Mutational analysis of a minibinder against a Nostocales putative restriction endonuclease domain

The starting design was a 66-residue minibinder modelled against a putative restriction endonuclease domain-containing protein from Nostocales. It laid one strand alongside a target strand and rested its helix on an adjoining nonpolar surface. All structures and binding outcomes described here were computed, and none was measured.

Target sequence: MARKHSLRSAKPITIPATGSEPEPDVAIVQPLRTIYRTRHPYPENVFLIIEYSNTSLNKDLDPKKKAYAVAGILEYWVVDLQNHVLKVFRNPVNGSYTDEVTLVDGEISPVSFPEIKISVKRLLT

Starting design: MEEEEEELEEDIGGWKLYTRGNTAEIYSTDEDFSLIVSLEAADEVIIHLLFLLTARRRRRRRRRRR

Binder Ser34, Ile36 and Ser38, in the fourth strand, made backbone hydrogen bonds with target Val29, Ala27 and Asp25, respectively. Binder Phe33 sat against target Ile28, Phe47, Phe113 and Ile116. The helix covered target Ile50, Tyr52, Ile118, Arg122 and Leu123, while the binder's second and third strands met target Arg37 and Arg33. Each variant carried mutations in the binder and was compared with the current lead, the best design up to that point.

The first variant combined Glu25 to Gln, Thr29 to Trp and Ser34 to Phe. Glu25 had rested on target Arg33, Thr29 had grazed it, and Ser34 had paired with target Val29. With these mutations, predicted binding weakened greatly. No reliable pose emerged. Losing a negative charge and adding two bulky rings near the arginine were both possible causes.

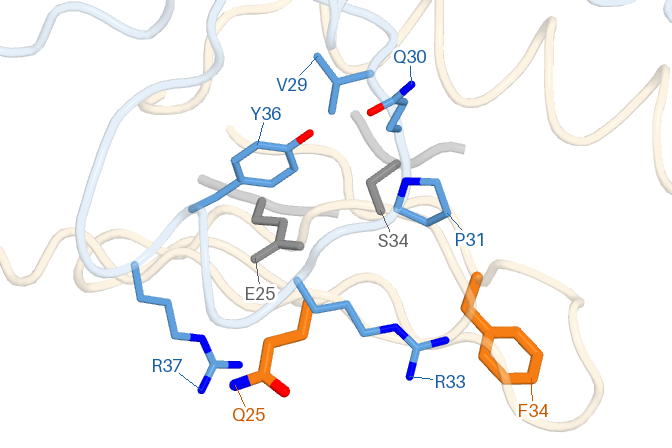
Binder Ser34 to Phe and Glu25 to Gln, overlaid on the earlier pose near target Val29, Arg33 and Tyr36, with old side chains gray, new ones orange and target residues blue. The close-ups each come from a single predicted structure, whose polar contacts are dashed; the text follows the consensus of the predictions, so the two can differ.

Next came Tyr27 to Val, Asp32 to Pro, Ser38 to Lys and Ala41 to Glu. Tyr27 had contacted target Arg33, Asp32 had brushed target Pro31, Phe47 and Phe113, and Ser38 and Ala41 had lain by target Asp25. Incorporating the four was predicted to boost affinity, and this variant became the lead. Val27 kept the arginine contact, and Pro32 settled on target Phe113. Lys38 retained the strand pairing, lay against target Asp25 and hydrogen-bonded to the backbone of target Glu23. A lysine plausibly suited this acidic stretch, whereas Glu41 brought a like charge near Asp25, but no mutation could be credited individually.

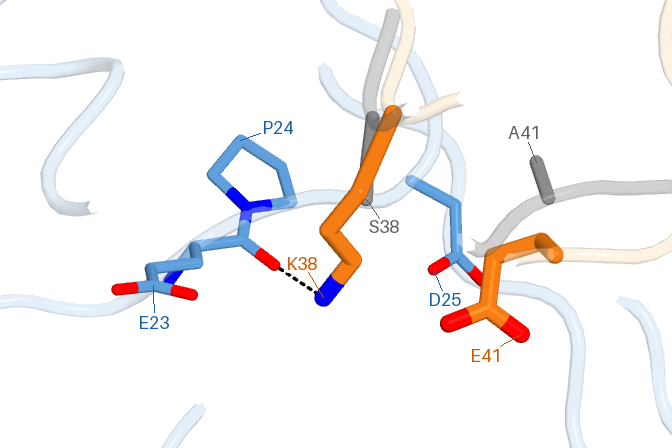
Binder Ser38 to Lys and Ala41 to Glu beside target Glu23, Pro24 and Asp25.

Arg56 to Tyr altered a helix residue with no consistent target contact. The predicted verdict was a gain, and the mutation was kept. Tyr56 lay against target Glu115 and Ile116, suggesting that its ring usefully extended the surface covered by the helix.

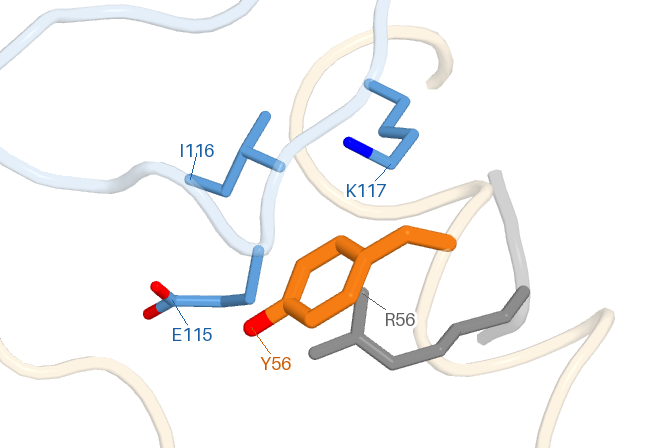
Binder Arg56 to Tyr near target Glu115, Ile116 and Lys117, with the old binder overlaid on the new pose.

Glu25 to Gly, Ile36 to Met and Glu40 to Val were tested together. Glu25 had formed a salt bridge with target Arg33, Ile36 had nestled among target Pro12, Val29, Tyr36 and Pro41, and Glu40 had no regular partner. The binder bearing them fell far short of the current lead in predicted binding. Its placement was uncertain, perhaps because it lost both the salt bridge and a well-fitted, strand-favoring isoleucine.

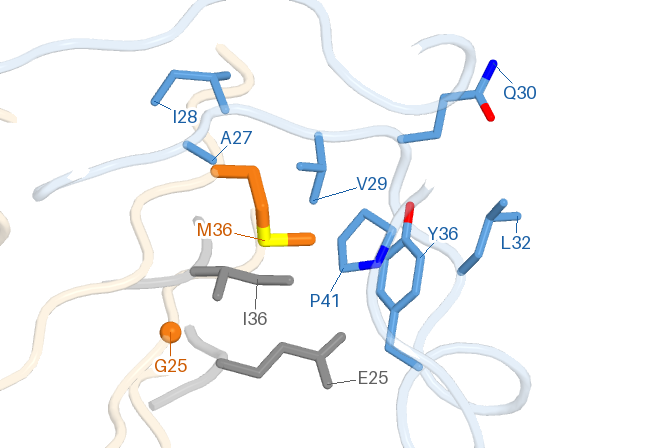
Binder Ile36 to Met and Glu25 to Gly, overlaid on the earlier pose near target Ala27, Val29, Tyr36 and Pro41.

Another variant carried Glu4 to Asp, Arg20 to Lys, Leu35 to Ala and Leu52 to Tyr. Glu4 and Arg20 had made polar contacts with target Arg37. Leu35 had touched target Val26 and Ile28, and Leu52 target Ile118, Arg122 and Leu123. For this variant, predicted affinity fell sharply. The pose shifted, Asp4 and Lys20 no longer engaged Arg37, Ala35 made only glancing contact, and Tyr52 retained just Arg122. Poorer nonpolar packing probably contributed.

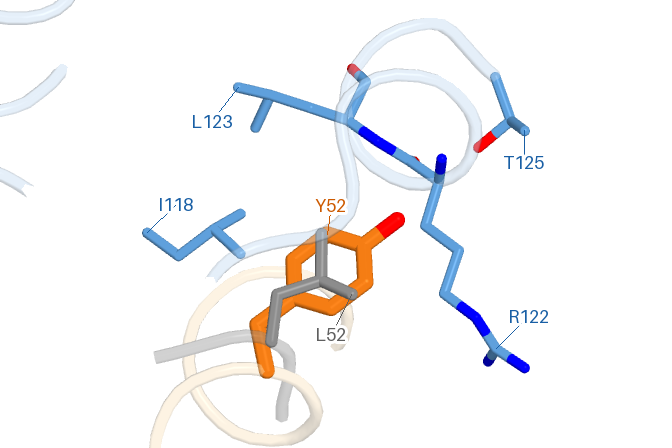
Binder Leu52 to Tyr beside target Ile118, Arg122 and Leu123.

Phe51 to Pro changed a helix position that did not steadily touch the target. Engineered into the current lead, it tightened predicted binding and was carried forward. Pro51 also made no steady contact, and binder Leu35, Glu41 and Val45 lost some packing, so the contacts did not explain the gain. Proline can bend a helix, which may have mattered indirectly.

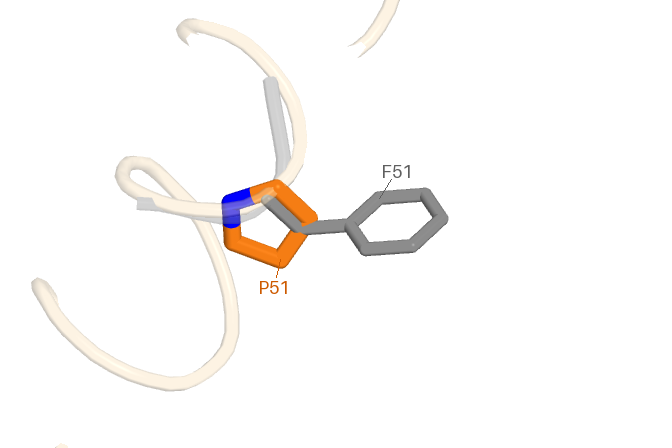
Binder Phe51 to Pro, with no target residue close enough to be drawn.

Glu25 to Asp and Ile36 to Val shortened the salt-bridge partner of target Arg33 and the side chain resting on target Val29 and Tyr36. With this pair, predicted binding weakened severely, and no dependable complex was obtained. Both mutations conserved chemistry, suggesting that reach mattered at one or both sites.

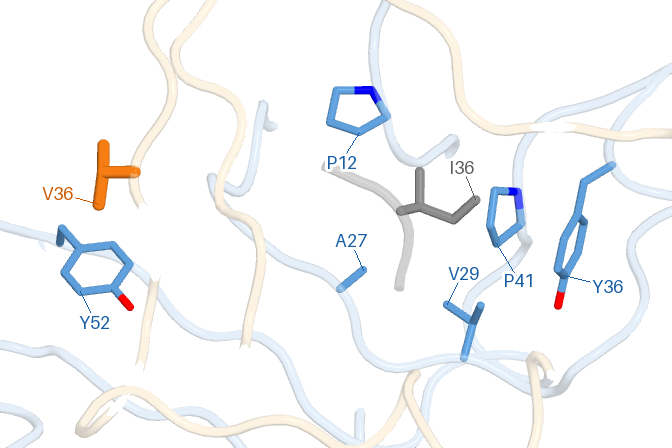
Binder Ile36 to Val, overlaid on the earlier pose near target Pro12, Val29, Tyr36 and Pro41.

Ser34 to Met replaced a residue that had engaged target Val29 only through its backbone. Incorporating it left predicted affinity about the same, and the lead was unchanged. Met34 kept the pairing and spread over target Val29, Pro31, Arg33 and Tyr36. Lost contacts, between binder Glu25 and target Tyr36 and between binder Leu35 and target Ile28, may have offset this.

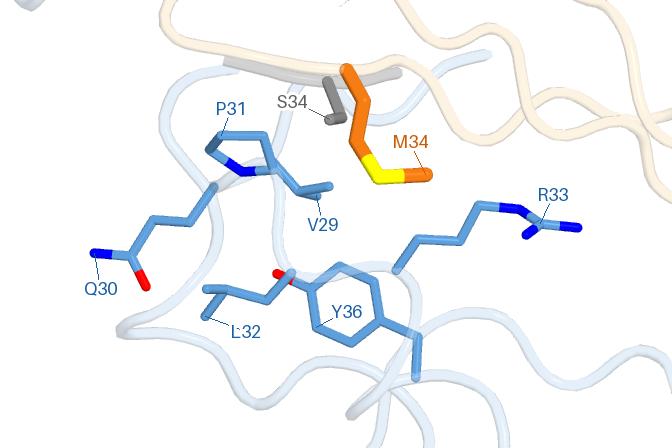
Binder Ser34 to Met beside target Val29, Pro31, Arg33 and Tyr36.

Tyr18 to Lys, Arg20 to His, Pro32 to Tyr and Leu52 to Tyr followed. The original residues had contacted, respectively, target Arg33, Tyr36 and Arg37, Phe113, and the patch around Ile118. The predicted verdict was a large loss. No pose could be trusted. Lys18 may have repelled target Arg33, or either tyrosine may have crowded its site.

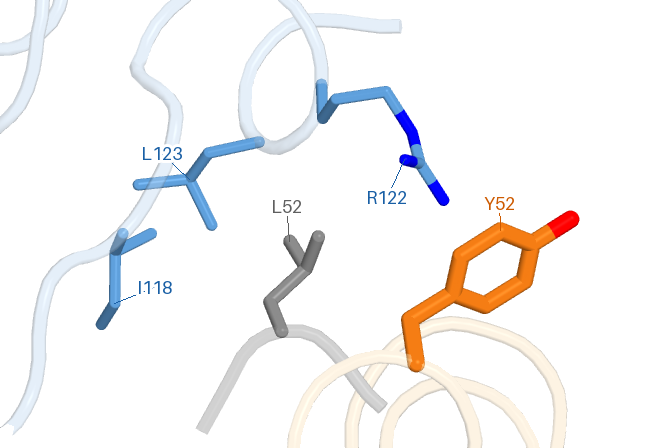
Binder Leu52 to Tyr, overlaid on the earlier pose near target Ile118, Arg122 and Leu123.

Glu44 to Arg was paired with Leu52 to Ala. Glu44 had lacked a stable partner, while Leu52 had covered target Ile118, Arg122 and Leu123. The binder bearing both was predicted to outperform the current lead and replaced it. Arg44 reached target Tyr52 and Leu81 and hydrogen-bonded to the backbone of target Thr125, while Ala52 touched only Ile118. The arginine's reach, a helix reseated by the smaller residue, or both may have helped.

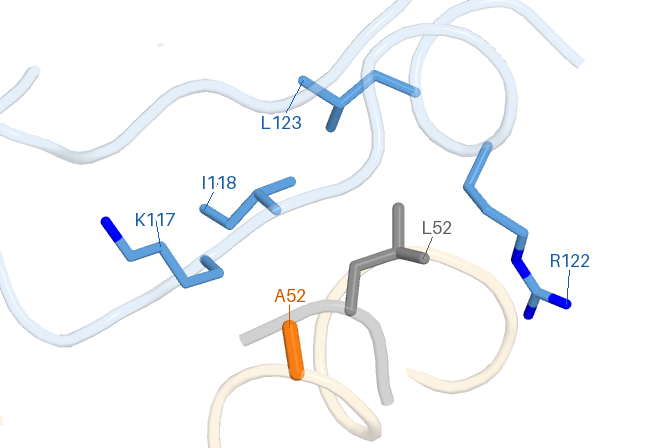
Binder Leu52 to Ala beside target Ile118, Arg122 and Leu123.

Leu35 to Gln changed a strand residue lying against target Ile28. For this variant, predicted affinity dropped steeply, and the binder found no convincing position. A polar amide was probably ill-suited to these nonpolar surroundings, and may also have disturbed the binder's own packing.

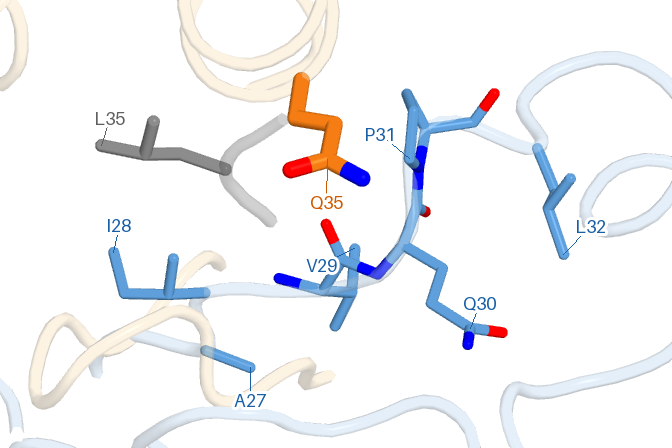
Binder Leu35 to Gln, overlaid on the earlier pose near target Ala27, Ile28 and Val29.

His48 to Asn altered a helix residue touching target Arg122 and Thr125. Engineered into the current lead, it roughly preserved predicted binding and was not adopted at this stage. Asn48 kept only the Arg122 contact, suggesting that the other contributed little.

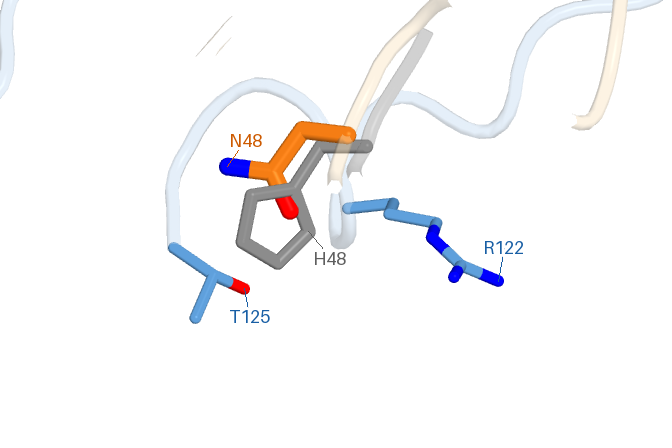
Binder His48 to Asn beside target Arg122 and Thr125.

Ser34 to Met and His48 to Asn were then combined with Arg66 to Gln. Ser34 had paired with target Val29, His48 had touched target Arg122 and Thr125, and the terminal Arg66 had no lasting contact. With all three, predicted binding improved, giving a new lead. Met34 and Asn48 repeated their earlier contacts, Gln66 made none, and binder Leu35 and Arg44 lost their links to target Ile28 and Thr125. Small effects may have added up, or the reduced positive charge may have helped, but the contacts did not settle this.

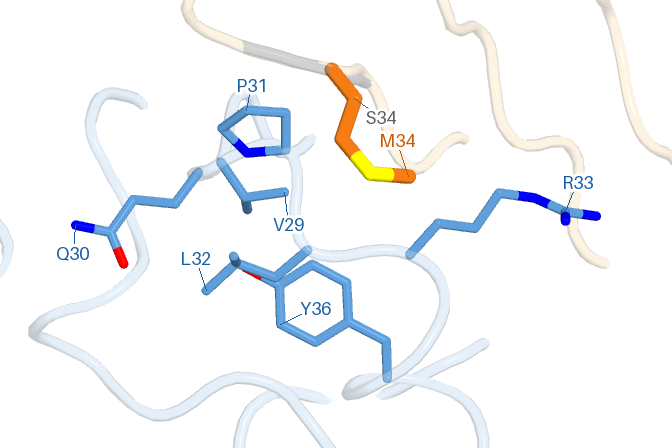
Binder Ser34 to Met in the combined variant, beside target Val29, Pro31, Arg33 and Tyr36.

Asn22 to Arg was tested with Ala52 to Leu. Asn22 had skimmed target Arg8, Ser9 and Ala10, and Ala52 had touched target Ile118. Incorporating the pair reduced predicted affinity. Arg22 only grazed Ala10. Leu52 regained target Arg122 and Leu123, but binder Ile47 and Asn48 lost their hold on Arg122. The larger residue may have displaced the helix, although Arg22 could also have been responsible.

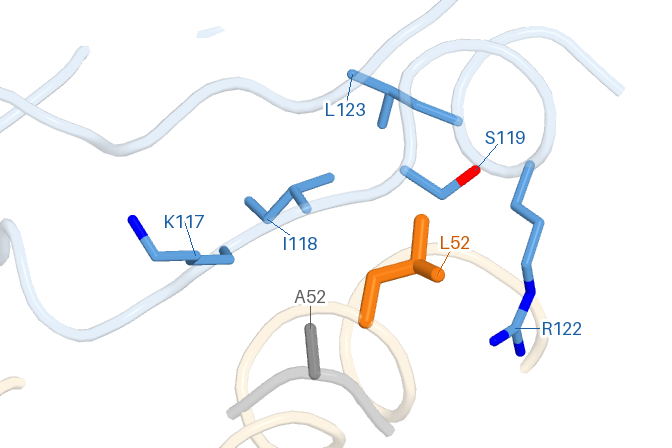
Binder Ala52 to Leu beside target Ile118, Arg122 and Leu123.

Asn22 to Tyr, Val27 to Asp and Ala52 to Glu changed residues lying near target Arg8 to Ala10, Arg33 and Ile118, respectively. The predicted verdict was a heavy loss. Tyr22 reached target His5, Ser6 and Leu7, Asp27 hardly met Arg33, and Glu52 formed a salt bridge with target Arg122. However, binder Glu7 and Tyr18 lost Arg33, and binder Thr23 lost its hydrogen bond to target Lys11. These losses, or a charge placed against Ile118, may have outweighed the additions.

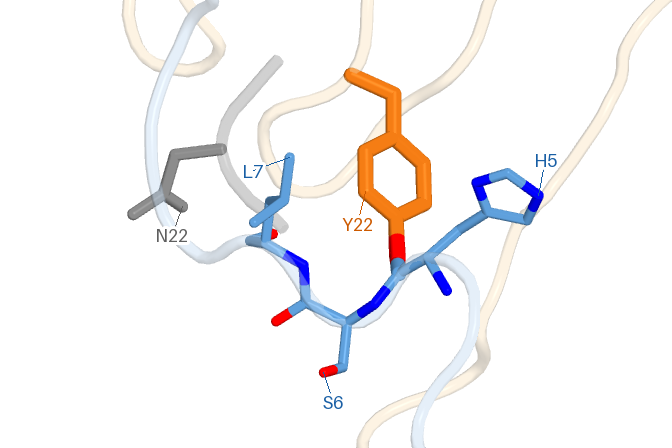
Binder Asn22 to Tyr beside target His5, Ser6 and Leu7, with the old binder overlaid on the new pose.

Leu49 to Phe enlarged a helix residue resting on target Ile118. The binder bearing it underperformed the current lead in predicted binding. Phe49 additionally reached target Ile50 and Leu123, but binder Asn48 lost target Arg122 and binder Leu53 lost target Ile116. The ring probably unseated its neighbors along the helix.

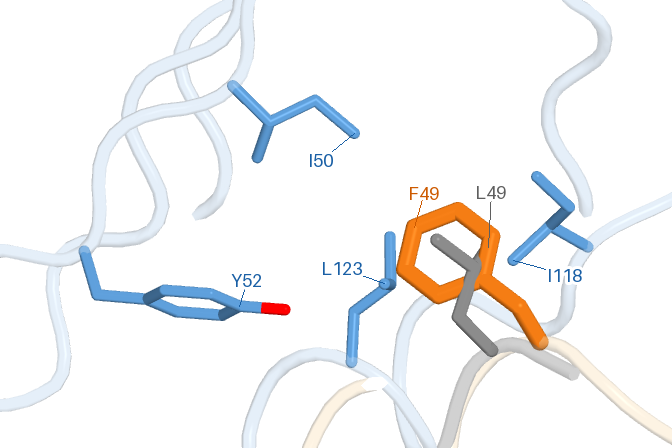
Binder Leu49 to Phe among target Ile50, Tyr52, Ile118 and Leu123.

A further variant combined Glu5 to Ile, Tyr18 to Asp, Pro32 to Ala and Lys38 to Ala. Glu5 and Lys38 had formed salt bridges with target Arg8 and Asp25, while Tyr18 and Pro32 had rested on target Arg33 and Phe113. For this variant, predicted affinity fell markedly. No credible pose remained, probably because several anchors were removed at once.

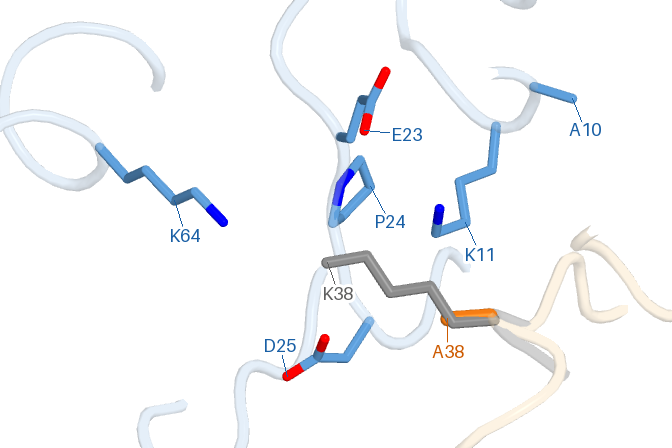
Binder Lys38 to Ala near target Glu23, Pro24 and Asp25.

The best design overall was the lead that acquired Met34, Asn48 and Gln66. It also retained Val27, Pro32, Lys38, Glu41, Arg44, Pro51, Ala52 and Tyr56. Its predicted binding was far better than that of the starting design, and its interface was modelled with confidence.

Final design: MEEEEEELEEDIGGWKLYTRGNTAEIVSTDEPFMLIVKLEEADRVIINLLPALTAYRRRRRRRRRQ

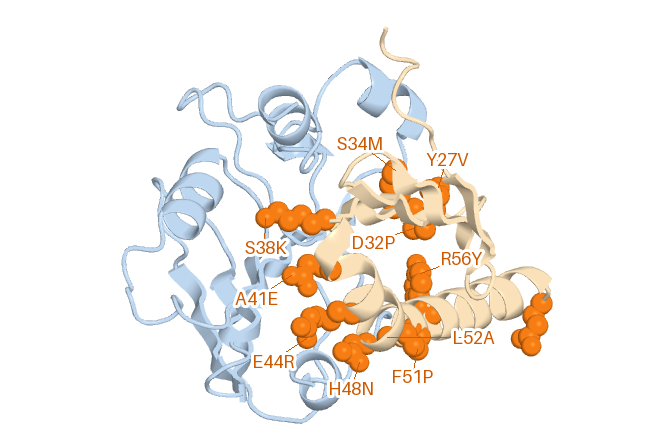
The whole final complex, with the target pale blue, the binder pale orange and side chains that differ from the start shown as orange spheres.

Overall, the predictions favored a binder strand paired with target Asp25, Ala27 and Val29, carrying leucine at 35, isoleucine at 36 and lysine at 38, with methionine accommodated at 34. Binder Pro32 and Phe33 covered the nonpolar patch around target Phe113, and Glu5, Glu7 and Glu25 complemented target Arg8, Lys11, Arg33 and Arg37. On the helix, the favored arrangement placed arginine at 44 against target Tyr52, leucine at 49 and alanine at 52 against target Ile118, and tyrosine at 56 over target Glu115 and Ile116, with proline at 51 helping for unclear reasons. The clearest changes to avoid were a polar glutamine at binder position 35 and an aromatic ring at 49. Variants that altered binder Tyr18, Glu25 or Ile36, or put tyrosine or glutamate at 52, also fared poorly in the predictions, although those mutations were never tested alone.